The target is 7,8-dihydroneopterin aldolase from Hyphomicrobiales, an enzyme of folate biosynthesis. The site is a largely helical surface, bordered by strand and loop residues, where small hydrophobic side chains lie among charged ones.

Target sequence: MSDRIFLRGVQVHGRHGVFEEERRLGQRFIFDVDYWLDASVPARTDDVASSVSYADIHAAIVEIGAGEPVALLETLAENLAQTILGRFPAIEQVRIEVHKPSAPIVGIFSDVGVEIIRRRP

The binder is a 120-residue nanobody, numbered sequentially rather than by an antibody scheme.

Starting sequence: QVQLVESGGGMVQPGGSLRLSCAASGFTGEVLSSSWVRRAPGKGPEWVSTIFLMTGSTHYADSVKGRFTISRDNAKNTLYLQMNSLKPEDTALYYCATLEIDGDYAYLHWGQGTQVTVSS

This is the structural model for those sequences.
């Protein structure tokens, strides 16, 4: 029933994290976002107004990702999910994956991140 | 040296109307979206409305839907908020915010706000 639209690898400079150097210097965050909606009407009519453009979702990702710092990746992902669901009523479900490849963790992995899935109640 | 200057606030009786303006200048990158955010006395910020520049799509908080209209004059780089059927609970300091992307960095710029007071 629902169709999926996605963005992959959206890079945003942000100051999220618990450490002072993260807040002062910032780092790159990488977002993968999927959103589900009924695309049958815009597919029939070729009408942008009847869908949710990935350009608008991109702008929402940038707004949250470069916005007010938060301590936890879970909070960042949750804030983005609630912003998307709240602003875009046509979206039924969103999946958000946030990556923090430059996290200042001793013994570093190549990446660390969080994935959440949120549905409209 | 991005500057956002709000104007058009004031005192109005319930049921009245006001039109807010936000004149913007100094961007070097692309503007992705512009928003109105309000802060009522003793409360945190509340998102009011957003317009997306690429698509022209507009979105509103439930509390203002049907009463407020966001618009933008691209030639003048000016954001507007038409507020109709105003209620006492709309009393707040109204800020414009504009999201700019320049290379790899995003900047969320804020104005200083314009006061709207709705009272009898």
């Amino acid at each position: 029933m629902s169709d999926r639209i996605f963005l992959r690898g959206v890079q945003v400079h942000g100051r999220h994290g618990v450490f002072e150097e993260e807040r002062r210097l910032g780092q790159r965050f990488i977002f993968d976002v999927d959103y589900w909606l009924d695309a049958s009407v815009p597919a029939r009519t070729d009408d942008v107004a009847s869908s949710v453009s990935y350009a608008d979702i991109h702008a929402a990702i940038v707004e949250i990702g470069a916005g007010e710092p938060v301590a936890l990746l879970e909070t960042l992902a949750e804030n983005l999910a609630q912003t998307i669901l709240g602003r875009f009523p046509a979206i039924e479900q969103v999946r958000i994956e946030v990556h923090k490849p430059s996290a200042p963790i001793v013994g570093i992995f190549s990446d660390v991140g969080v994935e959440i899935i949120r549905r409209r109640p | 040296q991005v500057q956002l200057v709000e104007s058009g606030g004031g005192m109005v009786q319930p049921g009245g109307s006001l039109r807010l303006s936000c004149a913007a200048s100094g961007f070097t990158g692309e503007v992705l979206s512009s928003s109105w955010v309000r802060r009522a006395p003793g409360k945190g910020p509340e998102w009011v409305s957003t317009i997306f520049l690429m698509t022209g799509s507009t979105h509103y908080a439930d509390s203002v839907k049907g009463r407020f209209t966001i618009s933008r004059d691209n030639a003048k780089n000016t954001l507007y908020l038409q507020m109709n059927s105003l209620k006492p609970e709309d009393t707040a300091l109204y800020y414009c915010a504009t999201l700019e992307i320049d290379g790899d960095y995003a900047y969320l710029h804020w104005g200083q706000g314009t006061q709207v007071t709705v009272s009898s």

All structures and binding outcomes here are computed, and none is measured. In the starting model, the binder's CDR2 covers target Ala55, Asp56, Ala59 and Phe88, while framework Trp47 rests against target Arg87. Binder Leu32 and Leu99 share the patch at target Ala59 and Val62, and binder Tyr105 meets target His13. Each candidate is made from and compared with the parent, the best design so far.

## Candidate 1: position 101

Incorporating isoleucine 101 to serine, in CDR3, is predicted to reduce affinity sharply. The isoleucine has no stable target contact, yet the serine variant cannot be placed reliably. The contacts do not explain this, though the larger side chain may support the loop's shape.

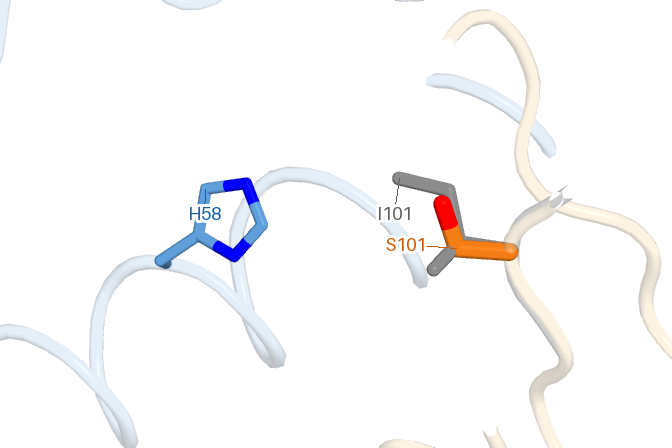
Isoleucine 101 to serine is overlaid on the parent's pose near target His58, with the old side chain gray, the new one orange and target residues blue. Here and below, any dashes link polar atoms that lie close in one sampled model; the description keeps to bonds found in a majority of the models.

## Candidate 2: position 54

Carrying methionine 54 to serine in CDR2, the binder is expected to bind far worse than the parent. Methionine lies against target Ala55, whereas serine yields no dependable binding mode. A small polar group is probably a poor cover for that alanine's methyl.

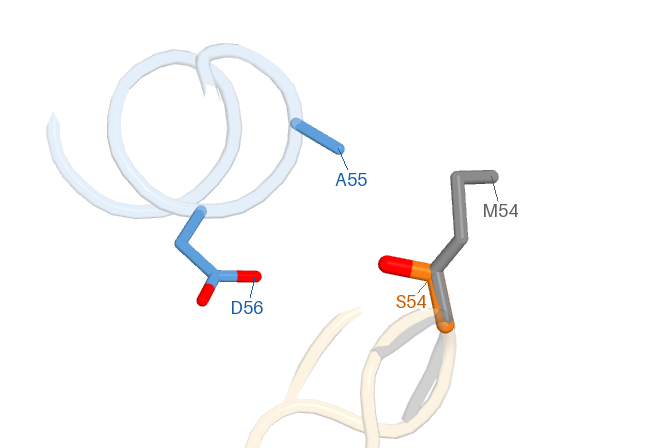
Methionine 54 to serine is overlaid on the parent's pose beside target Ala55 and Asp56.

## Candidate 3: position 104

What aspartate 104 to glutamate, in CDR3, does to predicted binding is strengthen it. Aspartate only grazes target His13. Glutamate contacts target Gln11, forms a salt bridge with target Arg28 and shares a backbone-to-backbone hydrogen bond with His13. The extra methylene plausibly gives the same charge a more useful reach. Elsewhere, binder Ile101 gains contact with target Val62, and binder Leu99 leaves target Ala59. This candidate becomes the parent.

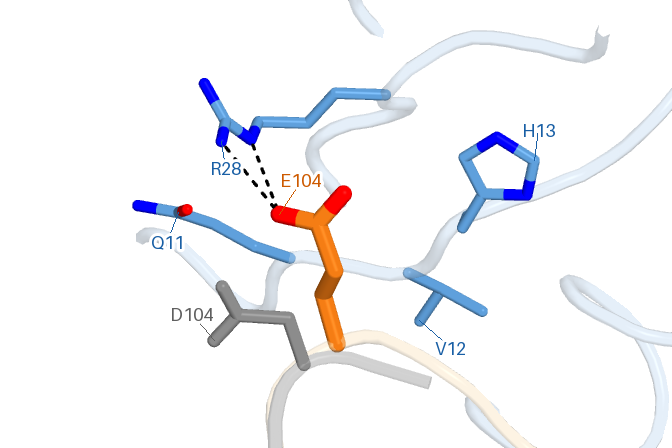
Aspartate 104 to glutamate is shown with target Gln11, Val12, His13 and Arg28.

## Candidate 4: position 57

Incorporating serine 57 to glycine, in CDR2, lowers the computed affinity. The serine hydrogen-bonds to target Asp56, while glycine makes no lasting contact. Losing a partner for that carboxylate is the likely cost, and the parent stays.

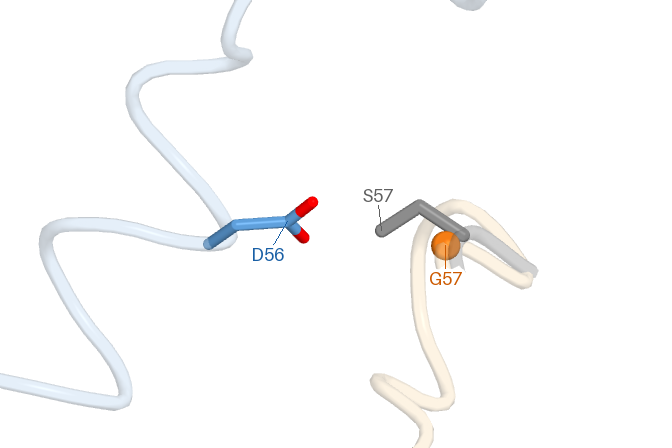
Serine 57 to glycine is shown with target Asp56.

## Candidate 5: positions 32 and 104

Carrying leucine 32 to valine in CDR1 and glutamate 104 to aspartate in CDR3, the binder is predicted to bind much worse. No reliable complex emerges. In the parent, the leucine covers target Ala59 and Val62, and the glutamate pairs with target Arg28. The starting design docks with Asp104, so the valine probably adds a penalty in this background.

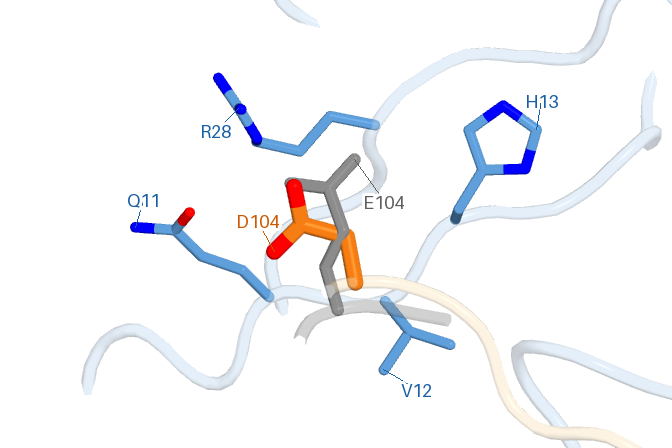
Glutamate 104 to aspartate is overlaid on the parent's pose near target Gln11, His13 and Arg28.

## Candidate 6: positions 32 and 104 again

Leucine 32 to phenylalanine, together with glutamate 104 to aspartate, greatly weakens modelled binding. The binder's placement is again uncertain. A rigid ring may fit poorly where leucine meets target Ala59 and Val62, compounding the cost of shortening the acid that reaches target Arg28.

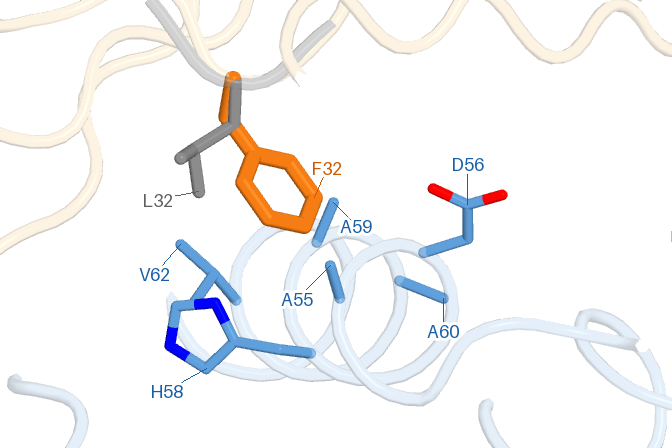
Leucine 32 to phenylalanine is overlaid on the parent's pose near target His58, Ala59 and Val62.

## Candidate 7: positions 50 and 57

Incorporating threonine 50 to valine and serine 57 to lysine, both in CDR2, is expected to reduce affinity severely. The parent's threonine just brushes target Arg87, and its serine bonds to target Asp56. The candidate has no trustworthy pose. Lysine may be too long here despite its complementary charge, but the valine could also be responsible.

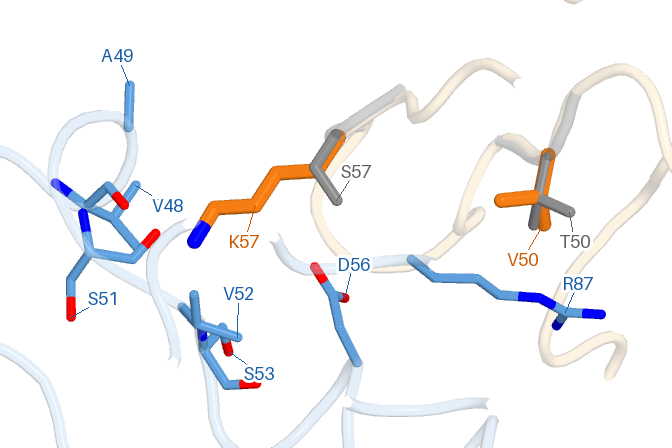
Threonine 50 to valine and serine 57 to lysine are overlaid on the parent's pose near target Ser53, Asp56 and Arg87.

## Candidate 8: positions 101 and 105

Carrying isoleucine 101 to arginine and tyrosine 105 to threonine in CDR3, the binder falls far below the parent in predicted affinity. The original residues touch target Val62 and His13, respectively, and their replacements give no convincing complex. Charge beside the valine, loss of the aromatic ring, or both could account for this.

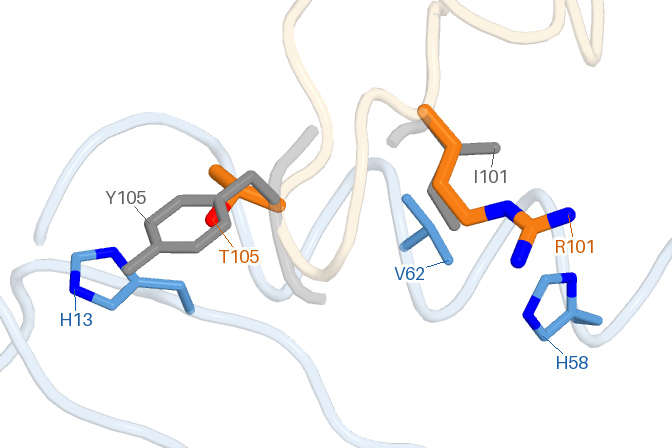
Isoleucine 101 to arginine and tyrosine 105 to threonine are overlaid on the parent's pose with target His13, His58 and Val62.

## Candidate 9: position 54

Methionine 54 to isoleucine leaves computed binding about as it is. Both side chains rest on target Ala55. Set beside the serine result, this suggests that the position needs hydrophobic bulk more than a particular shape. The parent keeps methionine.

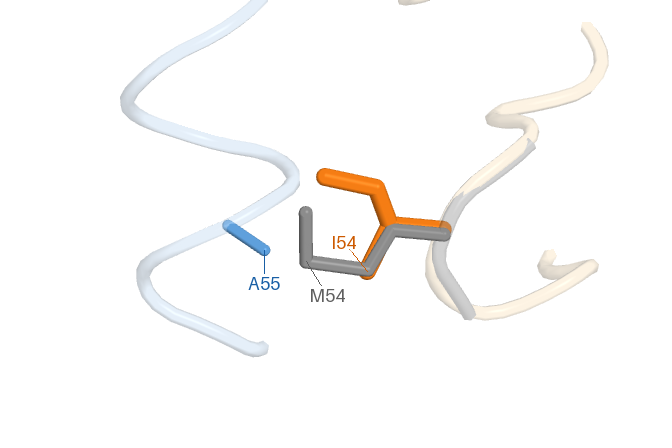
Methionine 54 to isoleucine is shown with target Ala55.

## Candidate 10: positions 52 and 105

Incorporating phenylalanine 52 to leucine in CDR2 and tyrosine 105 to phenylalanine in CDR3 is predicted to cut affinity steeply. Binder Phe52 spans target Asp56, Ala59 and Phe88, and binder Tyr105 meets target His13. The candidate finds no dependable position. Leucine may underfill the ring's space, although the missing tyrosine hydroxyl cannot be ruled out as a cause.

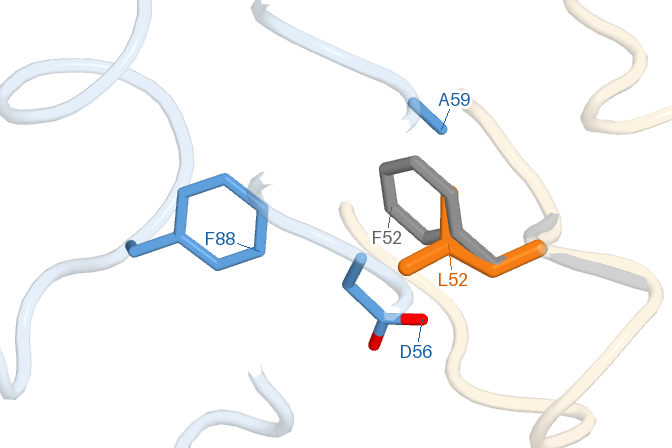
Phenylalanine 52 to leucine is overlaid on the parent's pose with target Asp56, Ala59 and Phe88.

## Candidate 11: positions 52 and 57

Carrying phenylalanine 52 to tyrosine and serine 57 to asparagine in CDR2, the binder is expected to bind better than the parent. Tyrosine keeps the ring's contacts with target Asp56, Ala59 and Phe88 and adds a hydrogen bond to target Arg87. Asparagine, like serine, bonds to Asp56. The added bond is a plausible source of the gain, but neither edit is tested alone. Both pass into the new parent.

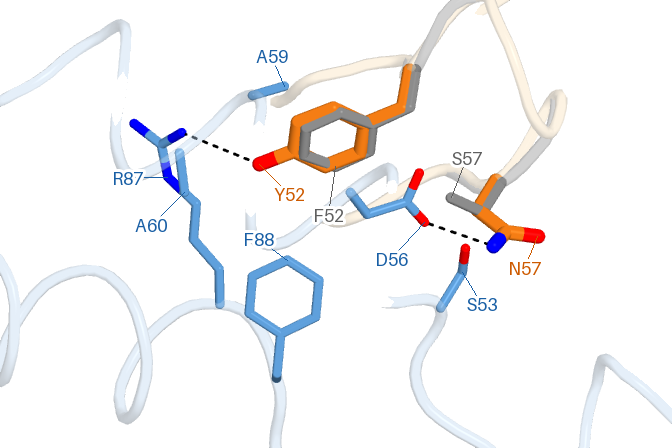
Phenylalanine 52 to tyrosine and serine 57 to asparagine are shown with target Asp56, Ala59, Arg87 and Phe88.

## Candidate 12: positions 52 and 105

What tyrosine 52 to arginine and tyrosine 105 to phenylalanine do to modelled binding is weaken it greatly. No reliable pose results. Arginine removes the ring lying on target Ala59 and Phe88 and may repel target Arg87. The phenylalanine, replacing a partner of target His13, also appears in candidate 10 and remains a suspect.

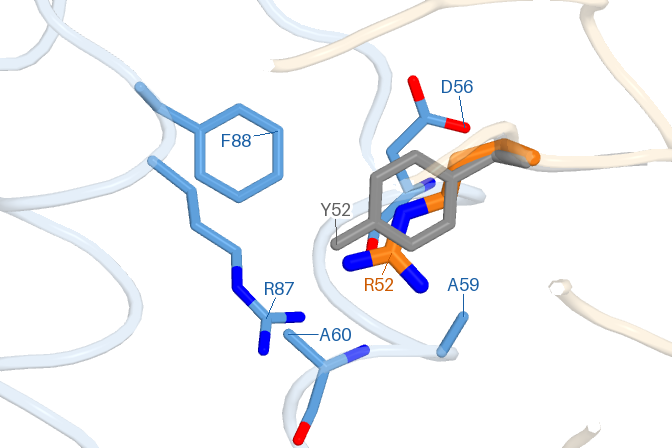
Tyrosine 52 to arginine is overlaid on the parent's pose with target Asp56, Ala59, Arg87 and Phe88.

## Candidate 13: positions 32 and 59

Incorporating leucine 32 to threonine in CDR1 and histidine 59 to tyrosine in CDR2 does not appreciably alter predicted affinity. Threonine loses target Val62 and only skims target Ala59. The new tyrosine trades histidine's hydrogen bond to the target Arg87 backbone for one to target Asp56, while lying against Arg87 and target Phe88.

Binder Tyr52 also gains packing against Arg87, but binder Met54 leaves target Ala55, and binder Glu104 leaves target Gln11. Gains and losses may cancel, and neither edit is kept.

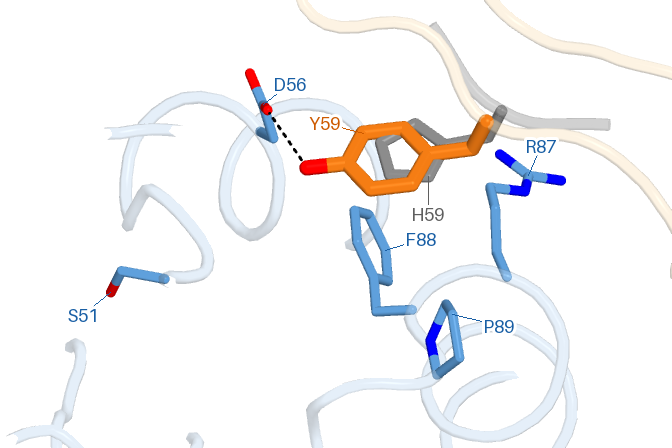
Histidine 59 to tyrosine is shown with target Asp56, Arg87 and Phe88.

## Candidate 14: positions 32 and 57

Carrying leucine 32 to aspartate and asparagine 57 to phenylalanine, the binder is predicted to bind far worse. It docks differently, with the aspartate forming a salt bridge to target Arg87 instead of covering target Ala59 and Val62. The phenylalanine loses the bond to target Asp56 and finds no stable partner. The new salt bridge apparently cannot repay these losses.

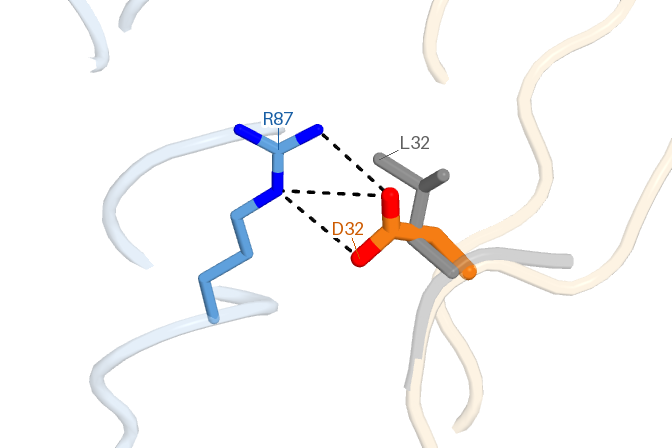
Leucine 32 to aspartate is shown near target Arg87, with the parent overlaid on the candidate's pose.

## Candidate 15: positions 104 and 108

Glutamate 104 to aspartate and leucine 108 to lysine, both in CDR3, leave expected binding roughly unchanged. Aspartate keeps the contact with target Gln11 and the backbone bond to target His13, but loses packing on His13 and the salt bridge to target Arg28. Lysine pairs with target Glu63, whereas leucine has no persistent contact. One salt bridge may compensate for the other. The parent stays.

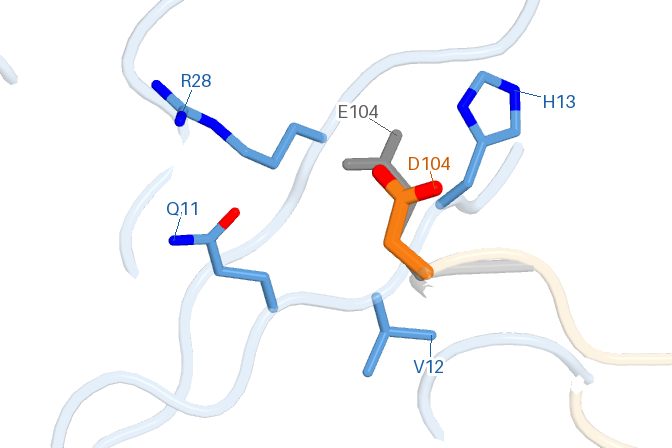
Glutamate 104 to aspartate is shown with target Gln11, Val12, His13 and Arg28.

## Candidate 16: positions 32 and 105

Incorporating leucine 32 to lysine and tyrosine 105 to asparagine reduces computed affinity. Lysine gives up target Val62 and scarcely reaches target Ala59, and asparagine loses target His13. Binder Met54 also leaves target Ala55, while binder Glu104 loses target Gln11 and its backbone bond to His13. New contacts from binder Leu99 to target Ala59 and binder Leu108 to target Glu63 seem insufficient to compensate.

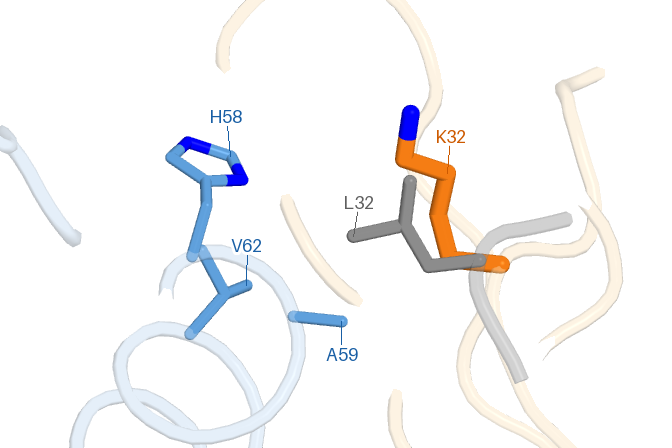
Leucine 32 to lysine is shown with target His58, Ala59 and Val62.

## The resulting design

Candidate 11 is the best overall, combining aspartate 104 to glutamate, phenylalanine 52 to tyrosine and serine 57 to asparagine. It is predicted to bind far better than the start, with moderate confidence in the modelled interface.

Final sequence: QVQLVESGGGMVQPGGSLRLSCAASGFTGEVLSSSWVRRAPGKGPEWVSTIYLMTGNTHYADSVKGRFTISRDNAKNTLYLQMNSLKPEDTALYYCATLEIDGEYAYLHWGQGTQVTVSS

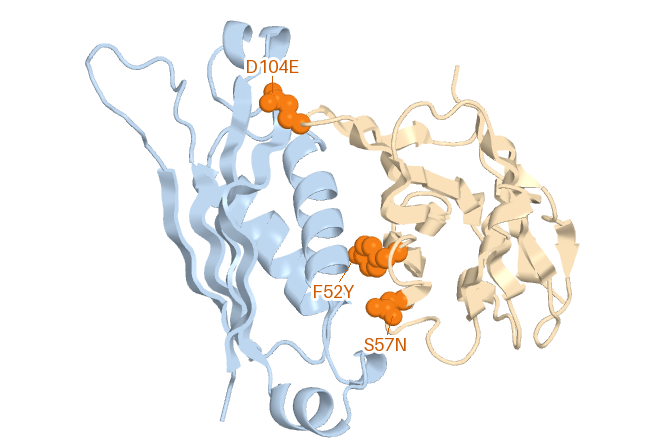
The final complex shows the target in pale blue, the binder in pale orange and side chains that differ from the start as orange spheres.

## What this target wants

In the binder's CDR2, the predictions favor an aromatic ring at 52, preferably a tyrosine that can bond to target Arg87, and methionine or isoleucine at 54. Compact hydrogen-bonding residues at 55 and 57 suit target Asp56. Binder Trp47 and His59 complete the cover of target Arg87 and Phe88.

They also favor binder Leu32, Leu99 and Ile101 around target Val62, binder Tyr105 against target His13, and a glutamate at 104 to reach target Arg28. In the binder, Thr32 breaks even only alongside Tyr59, and Asp104 only alongside Lys108.

The clearest binder edits to avoid are serine at 54 or 101 and glycine at 57. Charge at 32 or 101, valine or phenylalanine at 32, bulk at 57, a nonaromatic residue at 52 and replacement of Tyr105 also fare poorly in the predictions, though that evidence comes only from paired edits.